# An antibody interface with a Microvirga DUF2384 protein

The target is a DUF2384 domain-containing protein from Microvirga. Its site combines helical surfaces with the adjoining loops and presents a mixture of hydrophobic, polar and charged side chains. The binder is an antibody Fv. None of the designs has been made or assayed, and all structures and effects on binding are predictions.

Target sequence: MSAAPAASIQSHDAAIVAKAVSRAAERLGLPGKVLGATIGLSEPSISRLKKGSYVLAPDSKSFELAILFLRAYRSLDAIVGGDATVAGRWLNSFNTALNARPVDAIQRITGLYQIIEYLDSRRAPL

Starting Fv: VH: EVQLVQSGPELKKPGASVKVSCKASGYNIASSMTNWVRQAPGQGLEWMGWIFAKLGQSTYADDFKGRFVFSLDTSVSTAYLQISSLKAEDTAVYYCERISESSNWGQGTLVTVSS VL: DIQVTQSPSSLSASVGDRVTITCITSTDVNKYLNWYQQKPGKVPKLLISGASRLQPGVPSRFSGSGSGTDFTLTISSLQPEDVATYYCLQTDEEPETFGQGTKVEIK

This is the structural model for those sequences.
Amino acid sequence: MSAAPAASIQSHDAAIVAKAVSRAAERLGLPGKVLGATIGLSEPSISRLKKGSYVLAPDSKSFELAILFLRAYRSLDAIVGGDATVAGRWLNSFNTALNARPVDAIQRITGLYQIIEYLDSRRAPL
Amino acid sequence: EVQLVQSGPELKKPGASVKVSCKASGYNIASSMTNWVRQAPGQGLEWMGWIFAKLGQSTYADDFKGRFVFSLDTSVSTAYLQISSLKAEDTAVYYCERISESSNWGQGTLVTVSS
Amino acid sequence: DIQVTQSPSSLSASVGDRVTITCITSTDVNKYLNWYQQKPGKVPKLLISGASRLQPGVPSRFSGSGSGTDFTLTISSLQPEDVATYYCLQTDEEPETFGQGTKVEIK
């Protein structure tokens, strides 16, 4: 058996991740500049990503950041019960526990980890 | 159907306190942000802040820090605005709003403060 | 705080007229601007979110446009039921700030 099935699976996962990132950013109302800073891509690359013409390589730093961004998004989405308006408002509100607006904090890798921890600690069942 | 039903009008003297209630139905109030907005008679809308119980977070505009306290009781699906040391300039209609894609406002509560 | 300057403060127009209301913000708020309608004696109602997203049940004669600092609410053909005060709200930064309102009347 060849490694081709594993490469195909990774290719498919990359396409799924790229699409999920684009959908999440759109639902949250994130500007392309902010998304680019979050996952380490230029604004032109983000534009291509949203159109489906950018290859988000699974072994890239941007792919790893995209996974972390999606993890934060999924945690937030669960907390707000799927209400993207509430999620967007939270992202833009200054948070004293983070000493930043979350939308600014996600643009730094340390801030993205802080947000994941913040949301995970508050995602407790009921 | 989403509804927010507020408590009735209040007439108070300066120095007293008031607690306005906002009972929500049709959604989970704890997983949502509840906005508070003030409108003095004949004036425009003024954003006061919001409470998000599930994240344990509240934000107040500067003019509303101190005497104004947002709280929420999830067991009765009700948000509260408490105003202490009432002043004449607190006379206004106070609205609660569910922050959402649709228009979900309480009917408003008139608080009148006069000596 | 982000200042939101709404113009005009009031206007009077005939049924069928095109009405334009503007909001200018002191700093770039991207598309984080909402429009509300408050009919006399009624509670405010969200018409448009995110600068241009028309809310369900709002007549298609209402539209919003703009980004950054300059935003416009347009009523393409004014109807009698549109008599109201209209407010914009920036939601980019706290404190969120309303414009002072535009009172729309029928001649």
């Amino acid at each position: 058996m060849s490694a081709a099935p594993a490469a195909s699976i990774q290719s498919h996962d990359a396409a799924i991740v790229a699409k999920a990132v684009s959908r999440a950013a759109e639902r949250l109302g994130l500007p392309g500049k902010v998304l680019g800073a979050t996952i380490g891509l230029s604004e032109p690359s983000i534009s291509r990503l949203k159109k489906g013409s950018y290859v988000l390589a699974p072994d890239s730093k941007s792919f790893e950041l995209a996974i972390l961004f999606l993890r934060a998004y999924r945690s937030l989405d669960a907390i707000v019960g799927g209400d993207a308006t509430v999620a967007g408002r939270w992202l833009n509100s200054f948070n004293t526990a983070l000493n930043a607006r979350p939308v600014d904090a996600i643009q730094r890798i340390t801030g993205l980890y802080q947000i994941i921890e913040y949301l995970d600690s508050r995602r407790a069942p009921l | 159907e989403v509804q927010l039903v507020q408590s009735g009008p209040e007439l108070k003297k300066p120095g007293a306190s008031v607690k306005v209630s906002c009972k929500a139905s049709g959604y989970n109030i704890a997983s949502s942000m509840t906005n508070w907005v003030r409108q003095a008679p004949g004036q425009g809308l003024e954003w006061m802040g919001w409470i998000f119980a599930k994240l344990g977070q509240s934000t107040y505009a500067d003019d509303f820090k101190g005497r104004f306290v947002f709280s929420l009781d999830t067991s009765v699906s009700t948000a509260y605005l408490q105003i202490s040391s009432l002043k004449a300039e607190d006379t206004a209609v106070y609205y609660c709003e569910r922050i959402s894609e649709s228009s979900n406002w309480g009917q408003g509560t008139l608080v009148t403060v006069s000596s | 705080d982000i200042q939101v300057t709404q113009s005009p403060s009031s206007l009077s127009a005939s049924v069928g007229d095109r009405v334009t209301i503007t909001c200018i913000t002191s700093t770039d708020v991207n598309k984080y601007l909402n429009w509300y309608q408050q009919k006399p004696g009624k509670v405010p109602k969200l018409l448009i979110s995110g600068a241009s997203r028309l809310q369900p049940g709002v007549p298609s004669r209402f539209s919003g446009s703009g980004s950054g600092t300059d935003f416009t609410l347009t009523i393409s053909s004014l109807q009698p039921e549109d008599v109201a005060t209209y407010y914009c709200l920036q939601t980019d930064e706290e404190p969120e700030t309303f414009g002072q309102g535009t009172k729309v009347e029928i001649k």

Binder residues are marked HC (heavy chain) or LC (light chain), and unmarked residues belong to the target. Numbering is sequential along each chain.

In the starting model, HC Met33, HC Phe52, HC Lys54 and HC Leu55 cover a patch formed by Ile79, Val80, Val86 and Trp90. HC Trp50 and LC Glu94 meet Ser93, while HC Ile99 and LC Glu96 meet Arg89. Each mutant is built on, and compared with, the best design so far, called the template.

## CDR-L1, CDR-H2 and the CDR3 loops

With LC p.Asn30Tyr, computed binding goes up sharply. The asparagine only grazes Pro31, whereas the tyrosine rests against both Leu30 and Pro31, and LC Thr91 gains a backbone hydrogen bond to Asn92. The aromatic ring probably covers nonpolar surface that the short amide cannot reach. This mutant becomes the template.

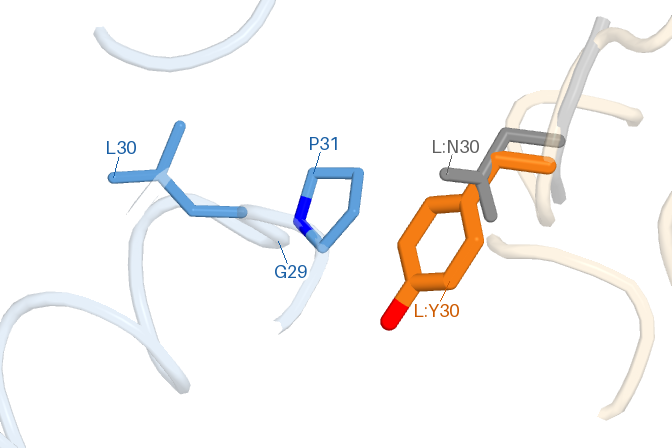
LC p.Asn30Tyr beside Gly29, Leu30 and Pro31, with the old side chain in gray, the new one in orange and target residues in blue. Here and below, any dashes link polar atoms that lie close in one sampled model; the text counts only contacts that most of the models share.

HC p.Gln57Thr ranks far lower. The glutamine hydrogen-bonds to Trp90, and a shorter, branched threonine may be unable to span that distance. The mutant cannot be placed reliably on the target, however, so there are no new contacts with which to check this explanation.

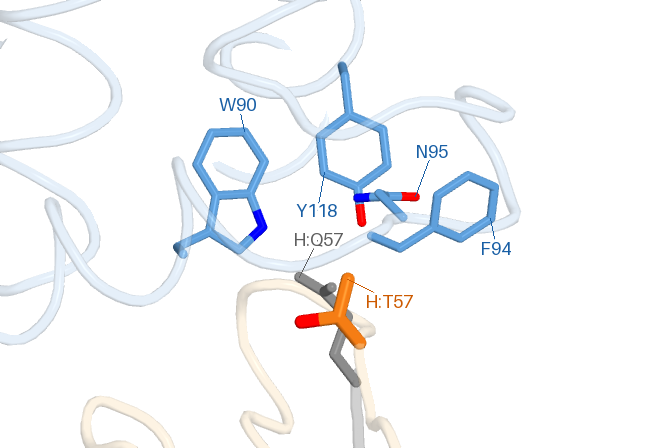
HC p.Gln57Thr with Trp90, Phe94, Asn95 and Tyr118.

The double mutant HC p.Ile99Val/LC p.Asp92Tyr is strongly favored by the calculation. The valine keeps the isoleucine's contact with Arg89 and adds Val86. The tyrosine retains the backbone hydrogen bond to Arg101 and replaces the aspartate's salt bridge with packing, to which an aromatic ring beside an arginine is well suited. Elsewhere, HC Glu101 gains hydrogen bonds to Asp83 and Thr85, and the HC Leu55 backbone bonds to Tyr118. Packing is lost between HC Met33 and Trp90 and between HC Leu55 and Arg122. These scattered changes suggest a small resettling of the Fv. Neither swap can be credited alone, and both enter the template.

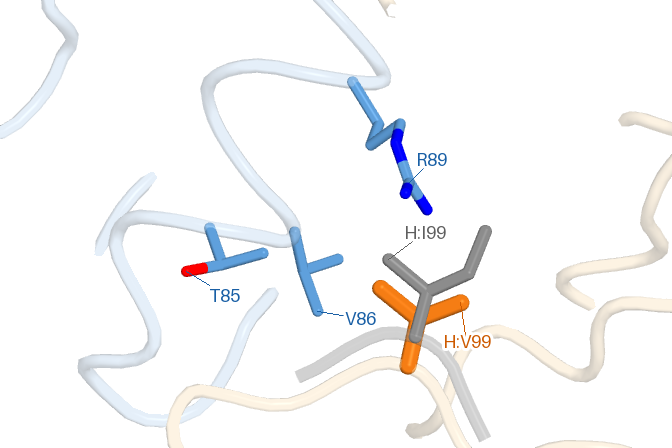
HC p.Ile99Val with Thr85, Val86 and Arg89.

## The surface from Val80 to Arg89

HC p.Met33Val/p.Phe52Leu is expected to be a much weaker binder. The valine still touches Val86 and Arg89, as the methionine does, but the leucine keeps only Val86 and gives up the phenylalanine's contact with Val80. Backbone hydrogen bonds to Arg122 and Asp83 disappear, as does the contact of HC Val99 with Val86. New hydrogen bonds to Arg89 and Ser93 apparently do not compensate, perhaps because the smaller side chains leave the hydrophobic patch poorly filled.

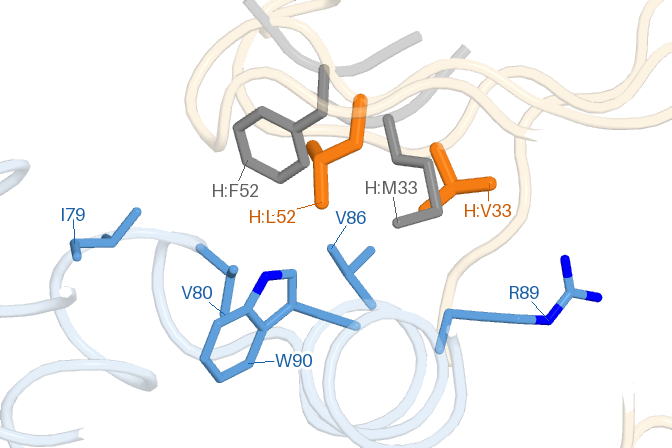
HC p.Met33Val/p.Phe52Leu with Ile79, Val80, Val86, Arg89 and Trp90.

For HC p.Ser100Arg/LC p.Tyr92Glu, computed binding goes down steeply. The serine lies only lightly against Asp83, Thr85 and Val86, while the arginine presses against Asp83 and forms a salt bridge with it. The glutamate keeps the backbone bond to Arg101 and exchanges the tyrosine's packing for another salt bridge. These gains do not explain the result. Charge pairs often repay little of the cost of shedding water, and the missing ring may matter, but the two swaps cannot be separated.

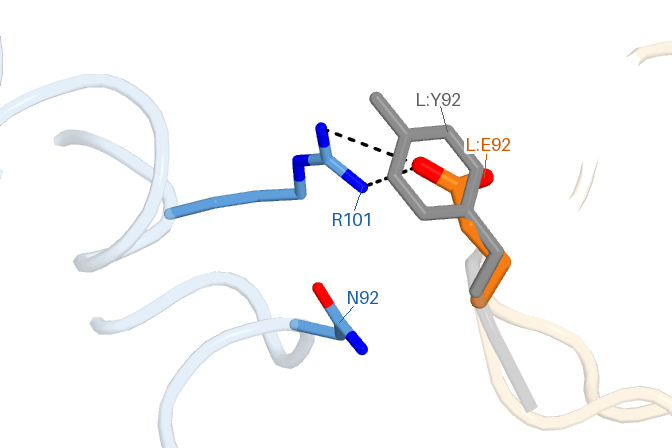
LC p.Tyr92Glu with Asn92 and Arg101.

The calculation strongly disfavors HC p.Ser100Thr/LC p.Glu96Ala. The threonine remains as peripheral as the serine. The alanine, by contrast, loses both the packing and the salt bridge of the glutamate with Arg89. HC Val99 also parts from Arg89, and hydrogen bonds to Thr85 and Asn92 are lost. Leaving Arg89 without its countercharge is the likelier cause, although the threonine may contribute.

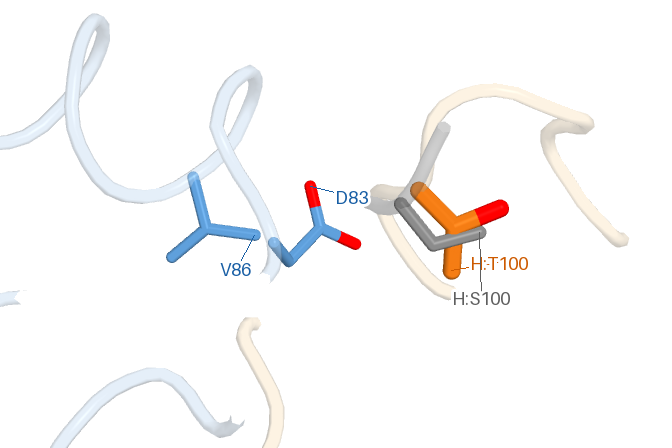
HC p.Ser100Thr with Asp83 and Val86.

## CDR-L3 opposite Arg89 and Ser93

LC p.Glu94Asp ranks lower than the template. Both acids touch Ser93 and hydrogen-bond to it, so the local contacts offer no explanation. The visible loss lies in the other chain, where HC Glu101 no longer bonds to Thr85. A shorter side chain may keep hold of Ser93 only by shifting the Fv.

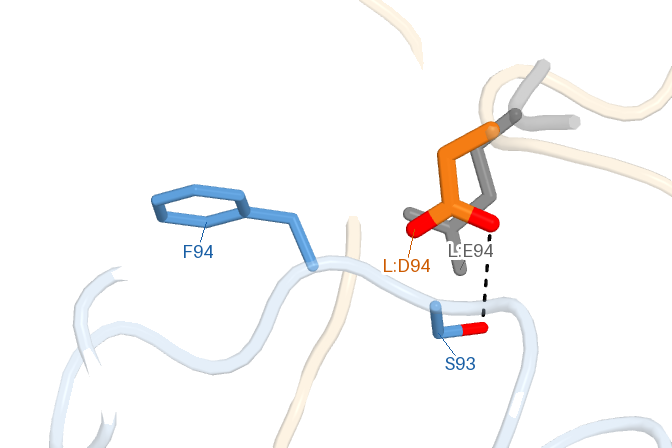
LC p.Glu94Asp with Ser93 and Phe94.

With HC p.Leu55Ile/LC p.Glu96Asn, the Fv is expected to be a far weaker binder. The isoleucine stays on Ile79 and Trp90 and adds packing against Tyr118 and Arg122, though the backbone bond to Tyr118 is lost. The asparagine, shorter than glutamate and neutral, scarcely reaches Arg89 and cannot form the salt bridge. As with alanine at this position, the missing charge is the more plausible culprit.

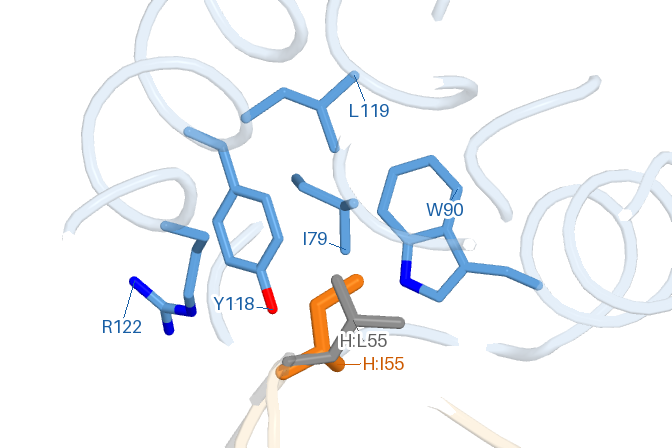
HC p.Leu55Ile with Ile79, Trp90, Tyr118, Leu119 and Arg122.

Computed binding goes down with LC p.Glu96Asp. The aspartate preserves the salt bridge to Arg89 but lacks the glutamate's packing against it. HC Val99 loses Arg89 too, and LC Thr91 loses its backbone bond to Asn92. This single swap indicates that charge is not sufficient: the extra methylene of glutamate probably lets the ion pair form at a spacing that suits its neighbours.

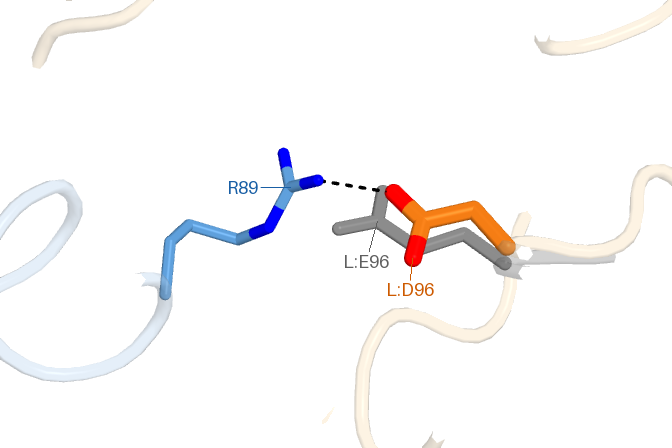
LC p.Glu96Asp with Arg89.

## The central residues of CDR-H2

HC p.Trp50Glu/p.Lys54Asp is heavily disfavored by the calculation. In the template, the tryptophan lies against Ser93 and the lysine against Ile79. The mutant yields no dependable model of the complex, so its contacts are unknown. Replacing a broad ring and a long aliphatic stem with acids plausibly removes packing surface and brings negative charge near a hydrophobic patch.

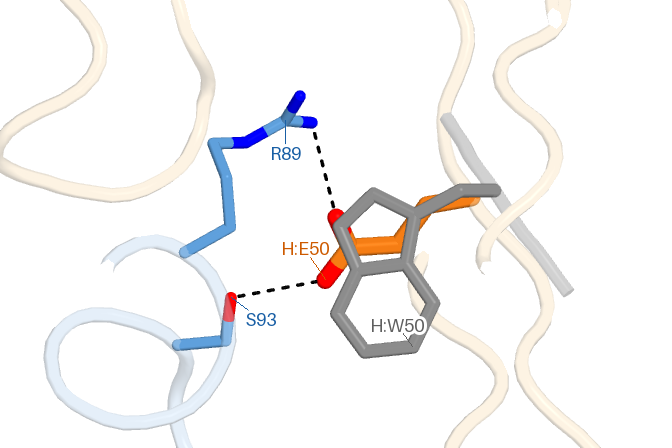
HC p.Trp50Glu with Arg89 and Ser93.

HC p.Ala53Leu/p.Leu55Ile ranks higher. The alanine has no lasting contact with the target, whereas HC Leu53 reaches the C-terminal Leu126. HC Ile55 keeps the former leucine's contacts with Ile79 and Trp90 and its backbone bonds to Tyr118 and Arg122, and it adds Leu119. HC Gln57 also gains a hydrogen bond to Ser93. Broader hydrophobic contact is the likely benefit, though the share of each swap is unknown. Since isoleucine is accommodated here, its earlier poor showing probably owes more to the accompanying LC p.Glu96Asn. Both HC swaps join the template.

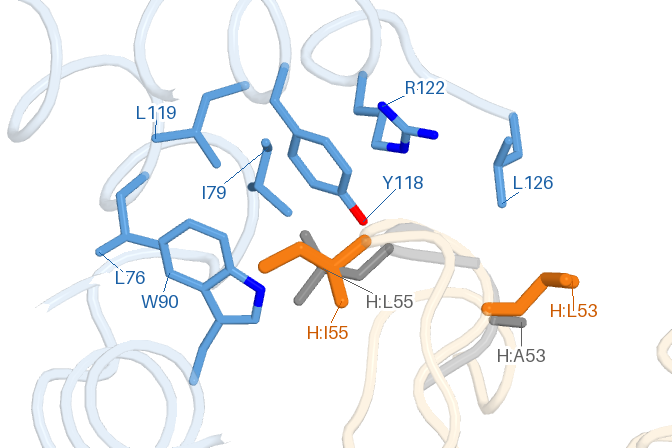
HC p.Ala53Leu/p.Leu55Ile with Ile79, Trp90, Tyr118, Leu119, Arg122 and Leu126.

HC p.Phe52Leu/p.Ile55Leu is expected to be a weaker binder. HC Phe52 now spans Ile79, Val80 and Val86, while leucine merely brushes the valines. Restoring HC Leu55 trades packing against Leu119 for packing against Arg122 and loses the backbone bond to the latter. HC Gln57 also lets go of Ser93. Both mutants containing HC Leu52 thus cover less of the patch and rank lower, which suggests a preference for the ring without isolating it.

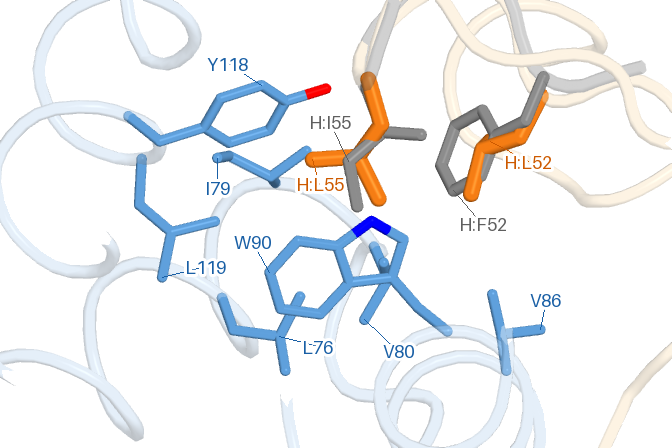
HC p.Phe52Leu/p.Ile55Leu with Ile79, Val80, Val86, Trp90, Tyr118 and Leu119.

## The loop from Ser93 to Arg101

LC p.Tyr92Trp leaves computed binding essentially unchanged. In the current template, the tyrosine's only steady contact is its backbone bond to Arg101. Tryptophan keeps this and lies against Pro31, Asn92, Arg101 and Val103. HC Trp50 gains contact with Trp90, and LC Tyr32 gains Gly88 but loses its hydrogen bond to the Gly29 backbone. That loss may offset the added packing. The template retains tyrosine.

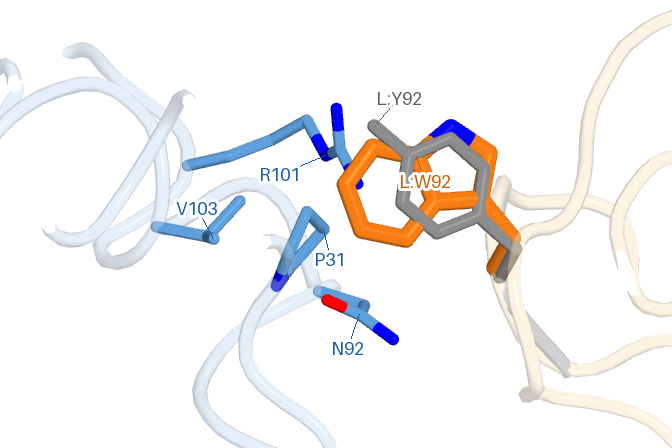
LC p.Tyr92Trp with Pro31, Asn92, Arg101 and Val103.

With HC p.Gln57Phe, computed binding goes down sharply. The glutamine here hydrogen-bonds to Trp90, Ser93, Asn95 and the backbone of Phe94. Phenylalanine sits against Phe94 and Asn95, and HC Trp50 gains contact with Trp90, but the ring can make none of those bonds. Together with the threonine mutant, this suggests that the position needs both reach and polarity.

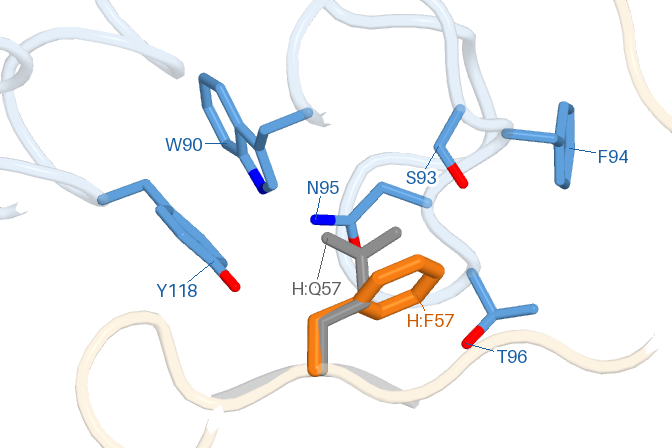
HC p.Gln57Phe with Trp90, Ser93, Phe94 and Asn95.

The calculation disfavors HC p.Leu53Ile/p.Thr59Val. The isoleucine loses the leucine's contact with Leu126, possibly because it branches closer to the backbone. The valine, like the threonine, only skims Ser93, with a faint added contact to Phe94, and HC Gln57 loses its bond to Ser93. Either swap could be responsible, and neither is kept.

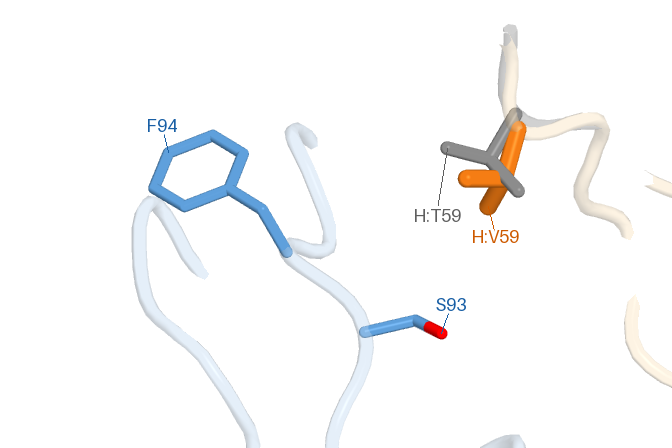
HC p.Thr59Val with Ser93 and Phe94.

## The interface as a whole

The best design is HC p.Ala53Leu/p.Leu55Ile/p.Ile99Val with LC p.Asn30Tyr/p.Asp92Tyr. It ranks far higher than the starting Fv, and its interface is predicted with confidence.

Final Fv: VH: EVQLVQSGPELKKPGASVKVSCKASGYNIASSMTNWVRQAPGQGLEWMGWIFLKIGQSTYADDFKGRFVFSLDTSVSTAYLQISSLKAEDTAVYYCERVSESSNWGQGTLVTVSS VL: DIQVTQSPSSLSASVGDRVTITCITSTDVYKYLNWYQQKPGKVPKLLISGASRLQPGVPSRFSGSGSGTDFTLTISSLQPEDVATYYCLQTYEEPETFGQGTKVEIK

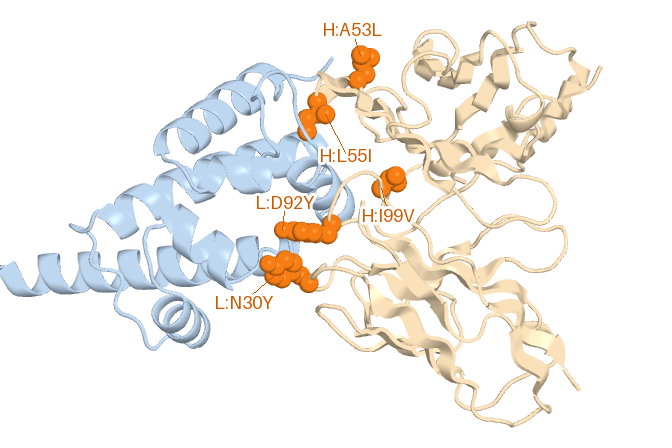
The final complex, with the target in pale blue, the binder in pale orange and side chains that differ from the start as orange spheres.

The predictions favor a binder that covers Ile79, Val80, Val86 and Trp90 with well-fitted hydrophobic side chains and extends toward Leu119 and Leu126. HC Met33, HC Phe52, HC Leu53, HC Ile55 and HC Val99 do this together, although the evidence for them comes from paired swaps. On the light chain, the predictions favor an aromatic ring at LC position 30, against Pro31, and accept either tyrosine or tryptophan at LC position 92, beside Arg101.

At the polar positions, length appears to count as well as chemistry. The calculation prefers HC Gln57 for hydrogen bonds to Trp90 and the adjoining loop, LC Glu94 opposite Ser93, and LC Glu96 for both charge pairing and packing with Arg89. It disfavors shortening any of these or removing their polar groups, as well as designs that shrink HC Phe52 or put acids at HC positions 50 and 54 together. Extra salt bridges to Asp83 and Arg101, or a larger ring with more contacts, do not in themselves raise computed binding.